Target: putative ATP synthase subunit epsilon, from Fokinia (possibly one domain of it): MRIYISSPHGKIAECTASKVSFASLNGAMEIMDNHENFIAPLVNTNLTVARTDTSDVIAFDVTSGAIKMDNGECLILLELYKTSDSNY
Starting binder, a nanobody, with residues numbered sequentially along the chain: QVQLVESGGGSVQAGGSLRLSCAASGYTSSIFLVGWFRQAPGKEREGVAALNTDDGKTYYADSVKGRFTVSLDNAKNTVYLQMNSLKPEDTALYYCAAYSAEKDEDGRFHLNTYWGQGTQVTVSA

Backbone model:
Amino acid sequence: MRIYISSPHGKIAECTASKVSFASLNGAMEIMDNHENFIAPLVNTNLTVARTDTSDVIAFDVTSGAIKMDNGECLILLELYKTSDSNY
Amino acid sequence: QVQLVESGGGSVQAGGSLRLSCAASGYTSSIFLVGWFRQAPGKEREGVAALNTDDGKTYYADSVKGRFTVSLDNAKNTVYLQMNSLKPEDTALYYCAAYSAEKDEDGRFHLNTYWGQGTQVTVSA
Repeated sequence: MRIYISSPHGKIAECTASKVSFASLNGAMEIMDNHENFIAPLVNTNLTVARTDTSDVIAFDVTSGAIKMDNGECLILLELYKTSDSNY
Repeated sequence: QVQLVESGGGSVQAGGSLRLSCAASGYTSSIFLVGWFRQAPGKEREGVAALNTDDGKTYYADSVKGRFTVSLDNAKNTVYLQMNSLKPEDTALYYCAAYSAEKDEDGRFHLNTYWGQGTQVTVSA
């Protein structure tokens, strides 16, 4: 699935991923290709993106943001966050 | 461009109620989620409630479930936060935020977040 990640300072990443993992206010979620459309806030969660264009995993400690699945495209807005180092 | 203006903050005793308003103006058709956040002095900003503008689904932090209700008036482009059974720990600066997504001519998404200026809520013991 195609991933768009942005912050108030601009685009962070645009990539292809097999999986996005995070916790919403309603519980933990894991987004894969055939996931139905949804919208959720990101609140005090670790968000990970398993890239398919490389073997890398990118991770964020997100204080606030939003995520939207829009017809096979995953849109991630990170308003307040830190890159997670490590955690591999 | 989207502009957000909060109102309805004030001082109230514990157990009281307030209703916050977040009026949106400008190009609001690209907004997909509106949220309420709060920040107490010396703390990180935290999410309180959110509303999906497509289907009306609502989200609440555990600390406010059953006490706070978020709602939308589409005719007024206004999101409300009804706060009941207020506690001193609800004292904070409350912000609304709107998340937008638009496709450009090339079919690529552009993502934006808009914030209001905040409105103070103070709950006395």

Every structure and outcome described here was computed, not measured: each reported effect rests on how a structure prediction model scored the interface.

The first candidate carried three swaps in the binder's CDR3 loop: threonine in place of Ser100, valine in place of Ala101 and tyrosine in place of Leu111. It ranked far worse than the starting design, which remained the baseline. Leu111 had lain against the target's Tyr4, Ser6, Leu75 and Leu77, while Ser100 and Ala101 only grazed the target. None of the three new side chains was placed with confidence, so contacts cannot explain the result. Tyrosine's extra bulk and polar hydroxyl may have suited this largely nonpolar patch poorly, but the swaps were not tested apart.

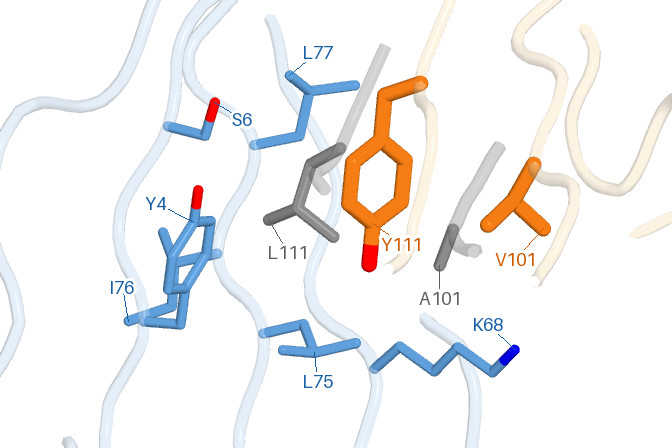
Tyrosine in place of Leu111 and valine in place of Ala101, with the old side chains in gray, the new ones in orange and target residues Tyr4, Ser6, Lys68, Leu75, Ile76 and Leu77 in blue. The close-ups each come from a single predicted structure, whose polar contacts are dashed; the text counts only contacts that most of the models share.

The second candidate put tryptophan in place of Ala50, in CDR2, and methionine in place of Leu111. It ranked better, and both swaps were carried into the baseline. Ala50 had touched only the target's Pro41; Trp50 also reached Leu25 and Val43. Met111 kept all of leucine's contacts and added the target's Ile5 and Ile76. A plausible reason is that both new side chains are larger yet still mostly nonpolar, and so cover more of a nonpolar surface. How much each contributed is unknown.

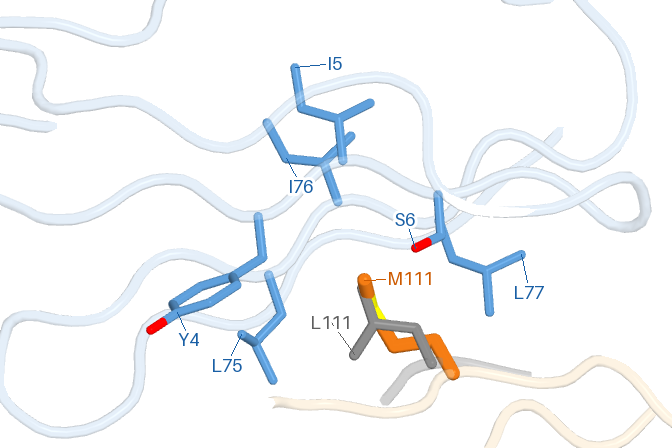
Methionine in place of Leu111, near target residues Tyr4, Ile5, Ser6, Leu75, Ile76 and Leu77.

Next came alanine in place of Trp50, undoing an earlier swap, together with tryptophan in place of Phe109 in CDR3. The pair was predicted to weaken binding, and the baseline stood. Ala50 fell back to touching Pro41 alone. Trp109, by contrast, kept Phe109's contacts with the target's Tyr4, Glu73 and Leu75, and gained packing on Asp70 and a hydrogen bond to Glu73. The lost aromatic surface at position 50 may have outweighed those gains, though this pair alone could not prove it.

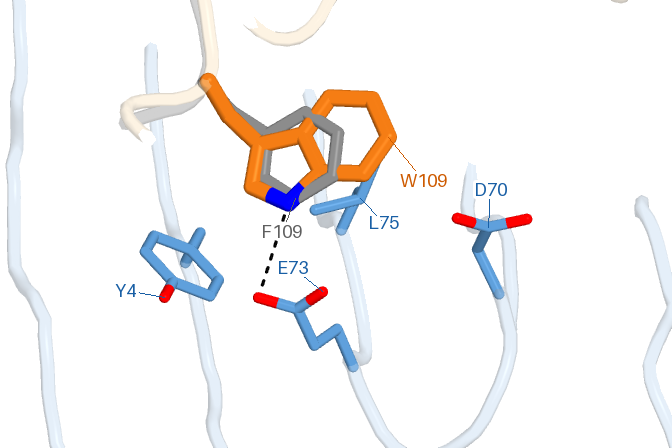
Tryptophan in place of Phe109, near target residues Tyr4, Asp70, Glu73 and Leu75.

The fourth candidate combined leucine in place of Phe32, in CDR1, with histidine in place of Tyr59, in CDR2. It was predicted to be strongly deleterious and was dropped. In the baseline, Phe32 covered the target's Ile39, Ala66 and Lys68, while Tyr59 packed on Leu25, Ala40 and Pro41 and its side chain hydrogen-bonded to the backbone of Ile39. Neither replacement was modelled in a confident position, so the new contacts are unknown. Both swaps removed a large aromatic ring with many contacts, which may be why the candidate suffered.

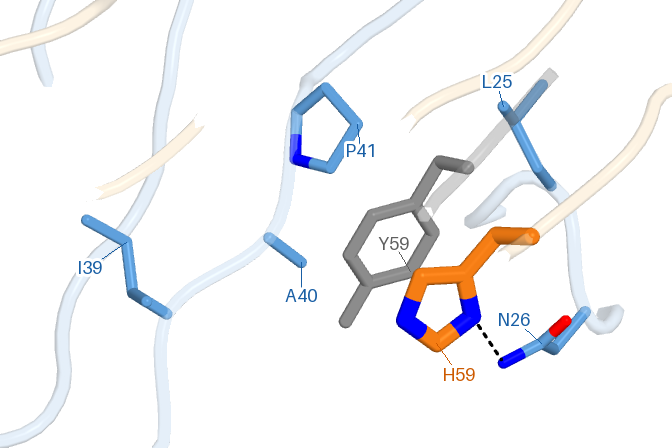
Histidine in place of Tyr59, near target residues Leu25, Asn26, Ile39, Ala40 and Pro41.

Position 59 changed again in the fifth candidate, which placed leucine there instead of Tyr59 and alanine in place of Thr113, near the end of CDR3. This too ranked far worse, leaving the baseline unchanged. Leu59 still packed on the target's Leu25 and Pro41 but lost Ala40 and the hydrogen bond to Ile39's backbone, a bond leucine's side chain cannot make. Ala113 rested against the target's Glu79, which Thr113 had only brushed along with Leu77. Even a new salt bridge from the binder's Asp54 to the target's Lys68 did not rescue the pair.

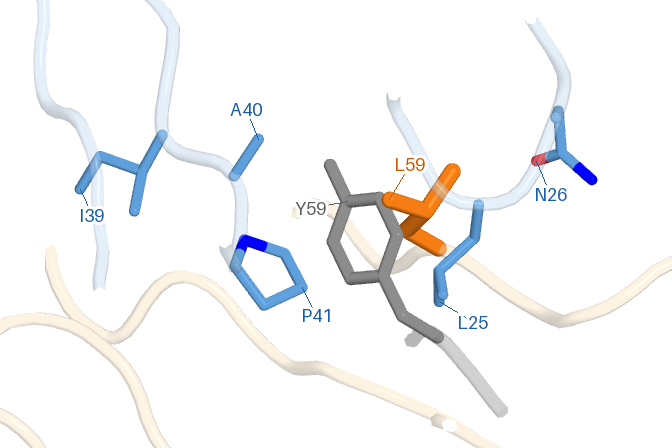
Leucine in place of Tyr59, near target residues Leu25, Asn26, Ile39, Ala40 and Pro41.

The sixth candidate paired glutamate in place of Asp54, in CDR2, with tryptophan in place of Phe109. It ranked better than the baseline, and both swaps were kept. Asp54 had packed on the target's Ile39; Glu54 did so too and added a salt bridge with Lys68, a natural match of opposite charges. Trp109 again packed on Tyr4, Asp70, Glu73 and Leu75 and hydrogen-bonded to Glu73. These were the same contacts it had made in the poorer candidate with Ala50, so tryptophan at 109 was not harmful in every setting.

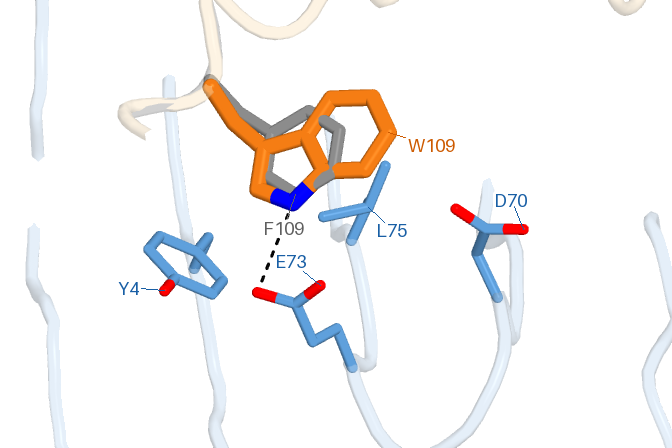
Tryptophan in place of Phe109, near target residues Tyr4, Asp70, Glu73 and Leu75.

Three CDR3 swaps followed: phenylalanine in place of Tyr99, serine in place of Arg108 and tyrosine in place of Asn112. Together they were predicted to strengthen binding, and all three joined the baseline. The contacts hardly moved. Phe99 packed on the target's Gly65, Ala66 and Leu77 just as Tyr99 had, Tyr112 brushed Leu77 as Asn112 had, and Ser108 came near Tyr4 where Arg108 had held no steady contact. Dropping tyrosine's hydroxyl beside nonpolar Ala66 and Leu77 may have helped, but the contacts do not settle which swap mattered.

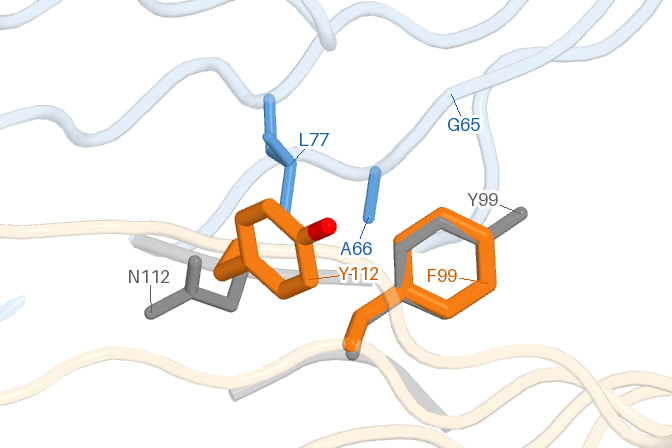
Phenylalanine in place of Tyr99 and tyrosine in place of Asn112, near target residues Gly65, Ala66 and Leu77.

The eighth candidate had tyrosine in place of Lys57, in CDR2, and asparagine in place of His110, in CDR3. It was predicted to be beneficial, so the baseline took on both. Neither original residue had held a steady contact with the target. Tyr57 formed a hydrogen bond to the target's Asn26, while Asn110 merely skimmed Lys11. The new polar contact at Asn26 is the likelier source of the gain, though the two swaps were never separated.

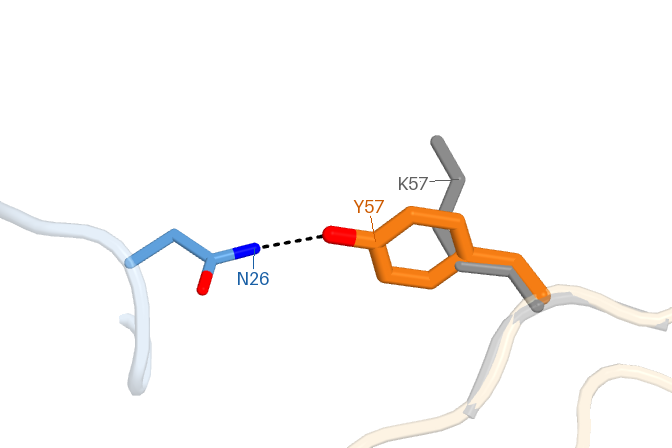
Tyrosine in place of Lys57, near target residue Asn26.

Two neighbors in CDR3 were then altered, with serine in place of Gly107 and glycine in place of Ser108. The pair was predicted to be neutral, ranking about level with the baseline, and was not carried forward. In the baseline, Ser108 hydrogen-bonded to the target's Lys11 while Gly107 just touched Tyr4. In the candidate those roles were traded: the backbone of Ser107 hydrogen-bonded to Lys11, and Gly108 sat lightly near Tyr4. Exchanging one bond to Lys11 for another fits the lack of change.

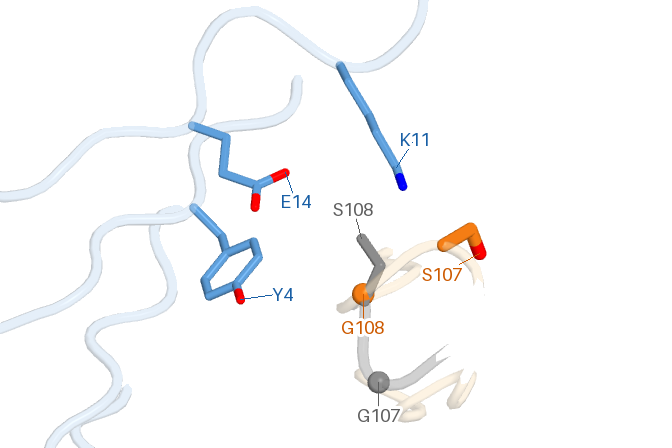
Glycine in place of Ser108 and serine in place of Gly107, near target residues Tyr4, Lys11 and Glu14.

The tenth candidate brought tryptophan in place of Asn110 and valine in place of Met111. It ranked worse, and the baseline held. Trp110 did gain packing on the target's Gly10 and Lys11. Val111, however, kept only Leu75 and Leu77 of methionine's six packing partners, plus a hydrogen bond from its backbone to Ser6. Elsewhere, the binder's Lys103 lost its salt bridge with the target's Glu73, and Phe99 came away from Gly65. Valine's shorter side chain may explain the thinner packing, but the share of blame between the swaps is open.

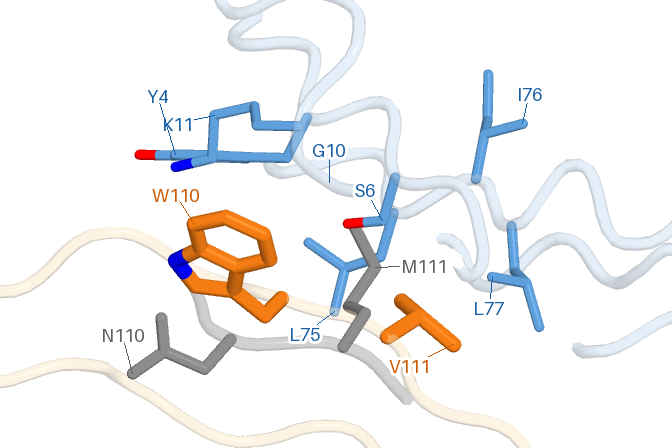
Valine in place of Met111 and tryptophan in place of Asn110, near target residues Tyr4, Ser6, Gly10, Lys11, Leu75, Ile76 and Leu77.

Next, tyrosine replaced Leu33 in CDR1, tyrosine returned in place of Phe99, and tryptophan took the place of Tyr112. The trio ranked far worse and was set aside. On contacts alone this is puzzling. Tyr33 kept leucine's packing on the target's Ile39 and Pro41 and added Ala40 and Ala66; Tyr99 touched the same residues as Phe99; Trp112 still only brushed Leu77. The recorded losses were modest: Phe32 left Ala66, and Glu54 no longer packed on Ile39. Extra hydroxyls near nonpolar residues could have cost something, but the contacts do not account for so large a drop.

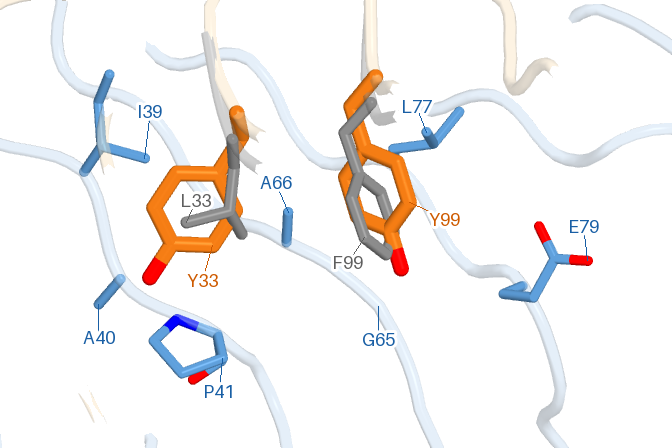
Tyrosine in place of Leu33 and of Phe99, near target residues Ile39, Ala40, Pro41, Gly65, Ala66, Leu77 and Glu79.

The twelfth candidate swapped in glutamate for Phe32 and valine for Tyr59. It was predicted to weaken binding greatly, and neither swap was retained. Glu32 formed a salt bridge with the target's Lys68 but gave up Ile39 and Ala66. Val59 kept only Leu25, losing Ala40, Pro41 and the hydrogen bond to Ile39's backbone. The binder's Glu54 also lost both its packing on Ile39 and its own salt bridge with Lys68. The new charge pair thus came alongside the loss of an existing one, and much nonpolar contact went with it.

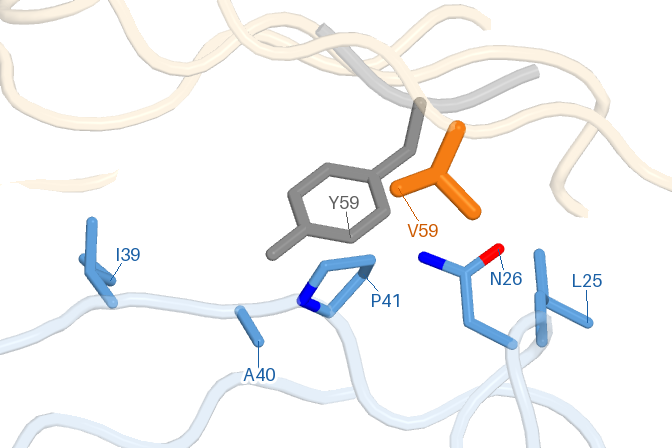
Valine in place of Tyr59, near target residues Leu25, Asn26, Ile39, Ala40 and Pro41.

Another candidate placed phenylalanine at position 50 instead of Trp50, histidine in place of Phe99 and glutamine in place of Asn110. It ranked far worse than the baseline. Phe50 kept the target's Pro41 and Val43 but lost Leu25; His99 kept Ala66 and Leu77 but lost Gly65; Gln110 had no steady contact in place of asparagine's light touch on Lys11. Histidine is more polar than phenylalanine, a likely poor match for Ala66 and Leu77, yet three swaps at once leave the main cause uncertain.

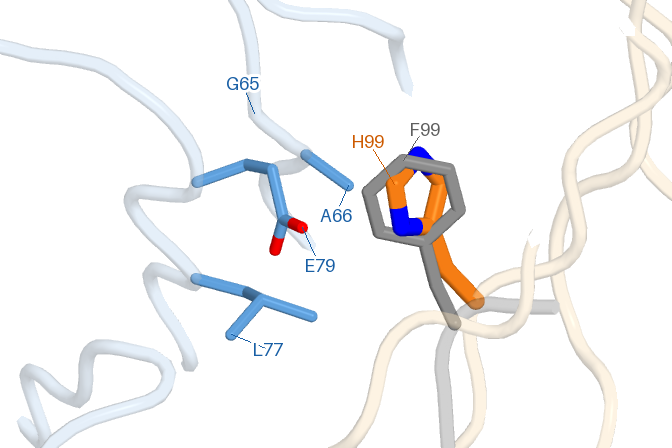
Histidine in place of Phe99, near target residues Gly65, Ala66, Leu77 and Glu79.

Aspartate in place of Phe32 was then tried with asparagine in place of Ser108. This pair was predicted to be highly deleterious, and the baseline was kept. Asp32 held on to the target's Ile39 and formed a salt bridge with Lys68, but lost Ala66. Asn108 lacked serine's hydrogen bond to Lys11. Glu54 again lost its packing on Ile39 and its salt bridge with Lys68. As with glutamate at 32, a small charged group probably could not replace the ring's nonpolar surface.

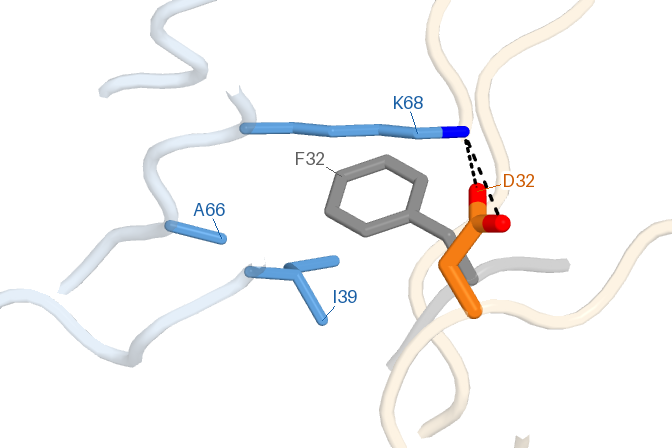
Aspartate in place of Phe32, near target residues Ile39, Ala66 and Lys68.

The following candidate kept an aromatic residue at 32, with tryptophan in place of Phe32, and put tyrosine in place of Glu54. It ranked worse, and both swaps were discarded. Trp32 preserved every contact of Phe32 and added the target's Ile67, so its contacts offer no reason for the decline. Tyr54 still packed on Ile39 but exchanged the salt bridge with Lys68 for a hydrogen bond. Losing that pairing of opposite charges may have contributed.

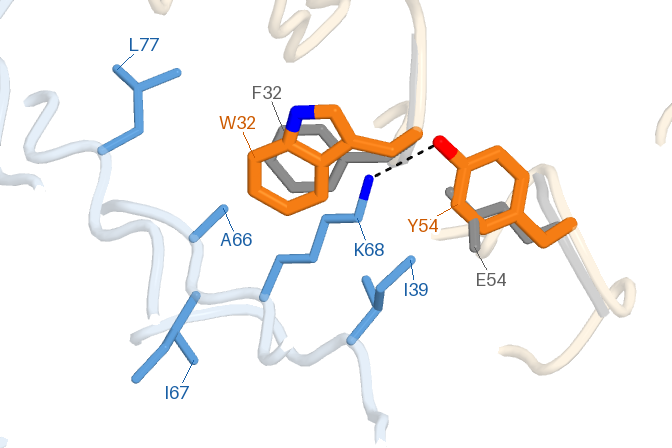
Tryptophan in place of Phe32 and tyrosine in place of Glu54, near target residues Ile39, Ala66, Ile67, Lys68 and Leu77.

Two CDR2 positions were revisited with tyrosine in place of Trp50 and methionine in place of Tyr59. Binding was predicted to weaken, and the baseline remained. Tyr50 packed on the same target residues as Trp50: Leu25, Pro41 and Val43. Met59 kept only Pro41, losing Leu25, Ala40 and the hydrogen bond to Ile39's backbone, and nearby Tyr57 lost its bond to Asn26. Methionine lacks tyrosine's hydroxyl, which fits the missing bond at 59, although a contribution from position 50 cannot be excluded.

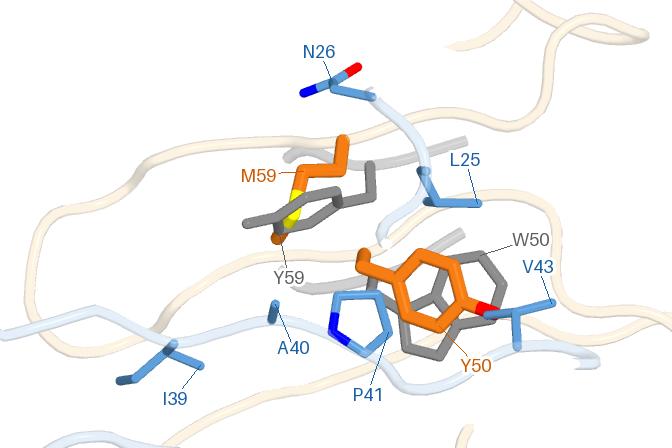
Methionine in place of Tyr59 and tyrosine in place of Trp50, near target residues Leu25, Asn26, Ile39, Ala40, Pro41 and Val43.

A further candidate joined aspartate in place of Glu54, leucine in place of Phe99 and leucine in place of Met111. It ranked far worse and was not adopted. Asp54 retained the salt bridge with the target's Lys68 but not the packing on Ile39. Leu99 kept Leu77 and gained Leu80, but lost Gly65 and Ala66. Leu111 held only Ser6, Leu75 and Leu77, and Trp109 no longer packed on Glu73. All three replacements were smaller, which may explain the reduced coverage, but no single one can be blamed.

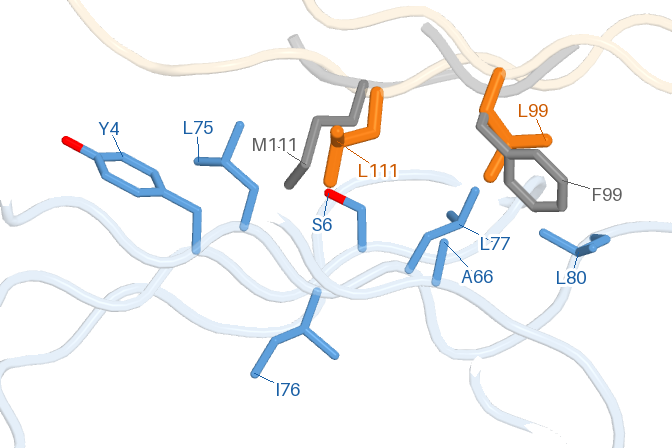
Leucine in place of Met111 and of Phe99, near target residues Tyr4, Ser6, Ala66, Leu75, Ile76, Leu77 and Leu80.

The best design overall was therefore the eighth candidate, which combined Trp50, Glu54, Tyr57, Phe99, Ser108, Trp109, Asn110, Met111 and Tyr112 and was predicted to bind far better than the starting design.

Best design: QVQLVESGGGSVQAGGSLRLSCAASGYTSSIFLVGWFRQAPGKEREGVAWLNTEDGYTYYADSVKGRFTVSLDNAKNTVYLQMNSLKPEDTALYYCAAFSAEKDEDGSWNMYTYWGQGTQVTVSA

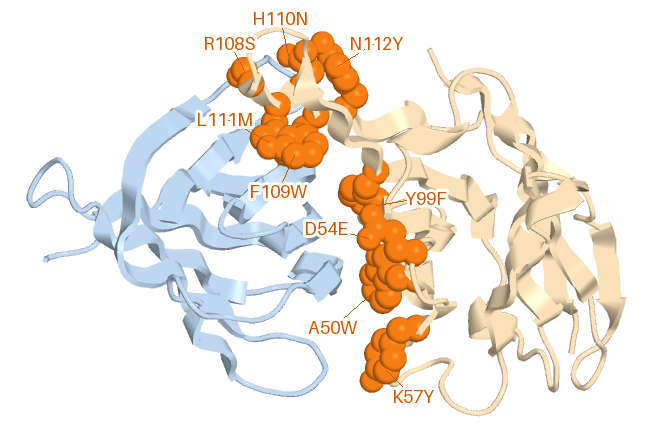
The whole final complex, with the target in pale blue, the binder in pale orange and the side chains that differ from the start as orange spheres.

For this target, the predictions favor a broad nonpolar surface edged with a few well-placed polar and charged groups. Every candidate changed at least two residues, so these lessons are provisional. Phenylalanine at 32 and tyrosine at 59 look most worth keeping: every candidate that altered either ranked worse, and tyrosine's side chain supplies both packing and a bond to Ile39's backbone. At 50, tryptophan is favored over alanine, phenylalanine and tyrosine for covering Leu25, Pro41 and Val43. At 111, flexible, nonpolar methionine suits the patch from Tyr4 to Leu77 better than tyrosine, valine or leucine appeared to. At 99, phenylalanine is preferred beside Ala66 and Leu77, with tyrosine, histidine and leucine all appearing in poorer candidates.

Around that core, glutamate at 54 can pair with Lys68, tyrosine at 57 can bond to Asn26, and tryptophan at 109 can pack near Glu73 and bond to it, provided position 50 stays large. Lys103 is worth preserving for its salt bridge with Glu73. Positions 107 and 108 seem to tolerate small residues that keep a bond to Lys11. What the predictions advise against is trading aromatic surface at 32 for a negative charge, shrinking the side chains at 50, 59, 99 or 111, or assuming that a new contact will make up for lost ones.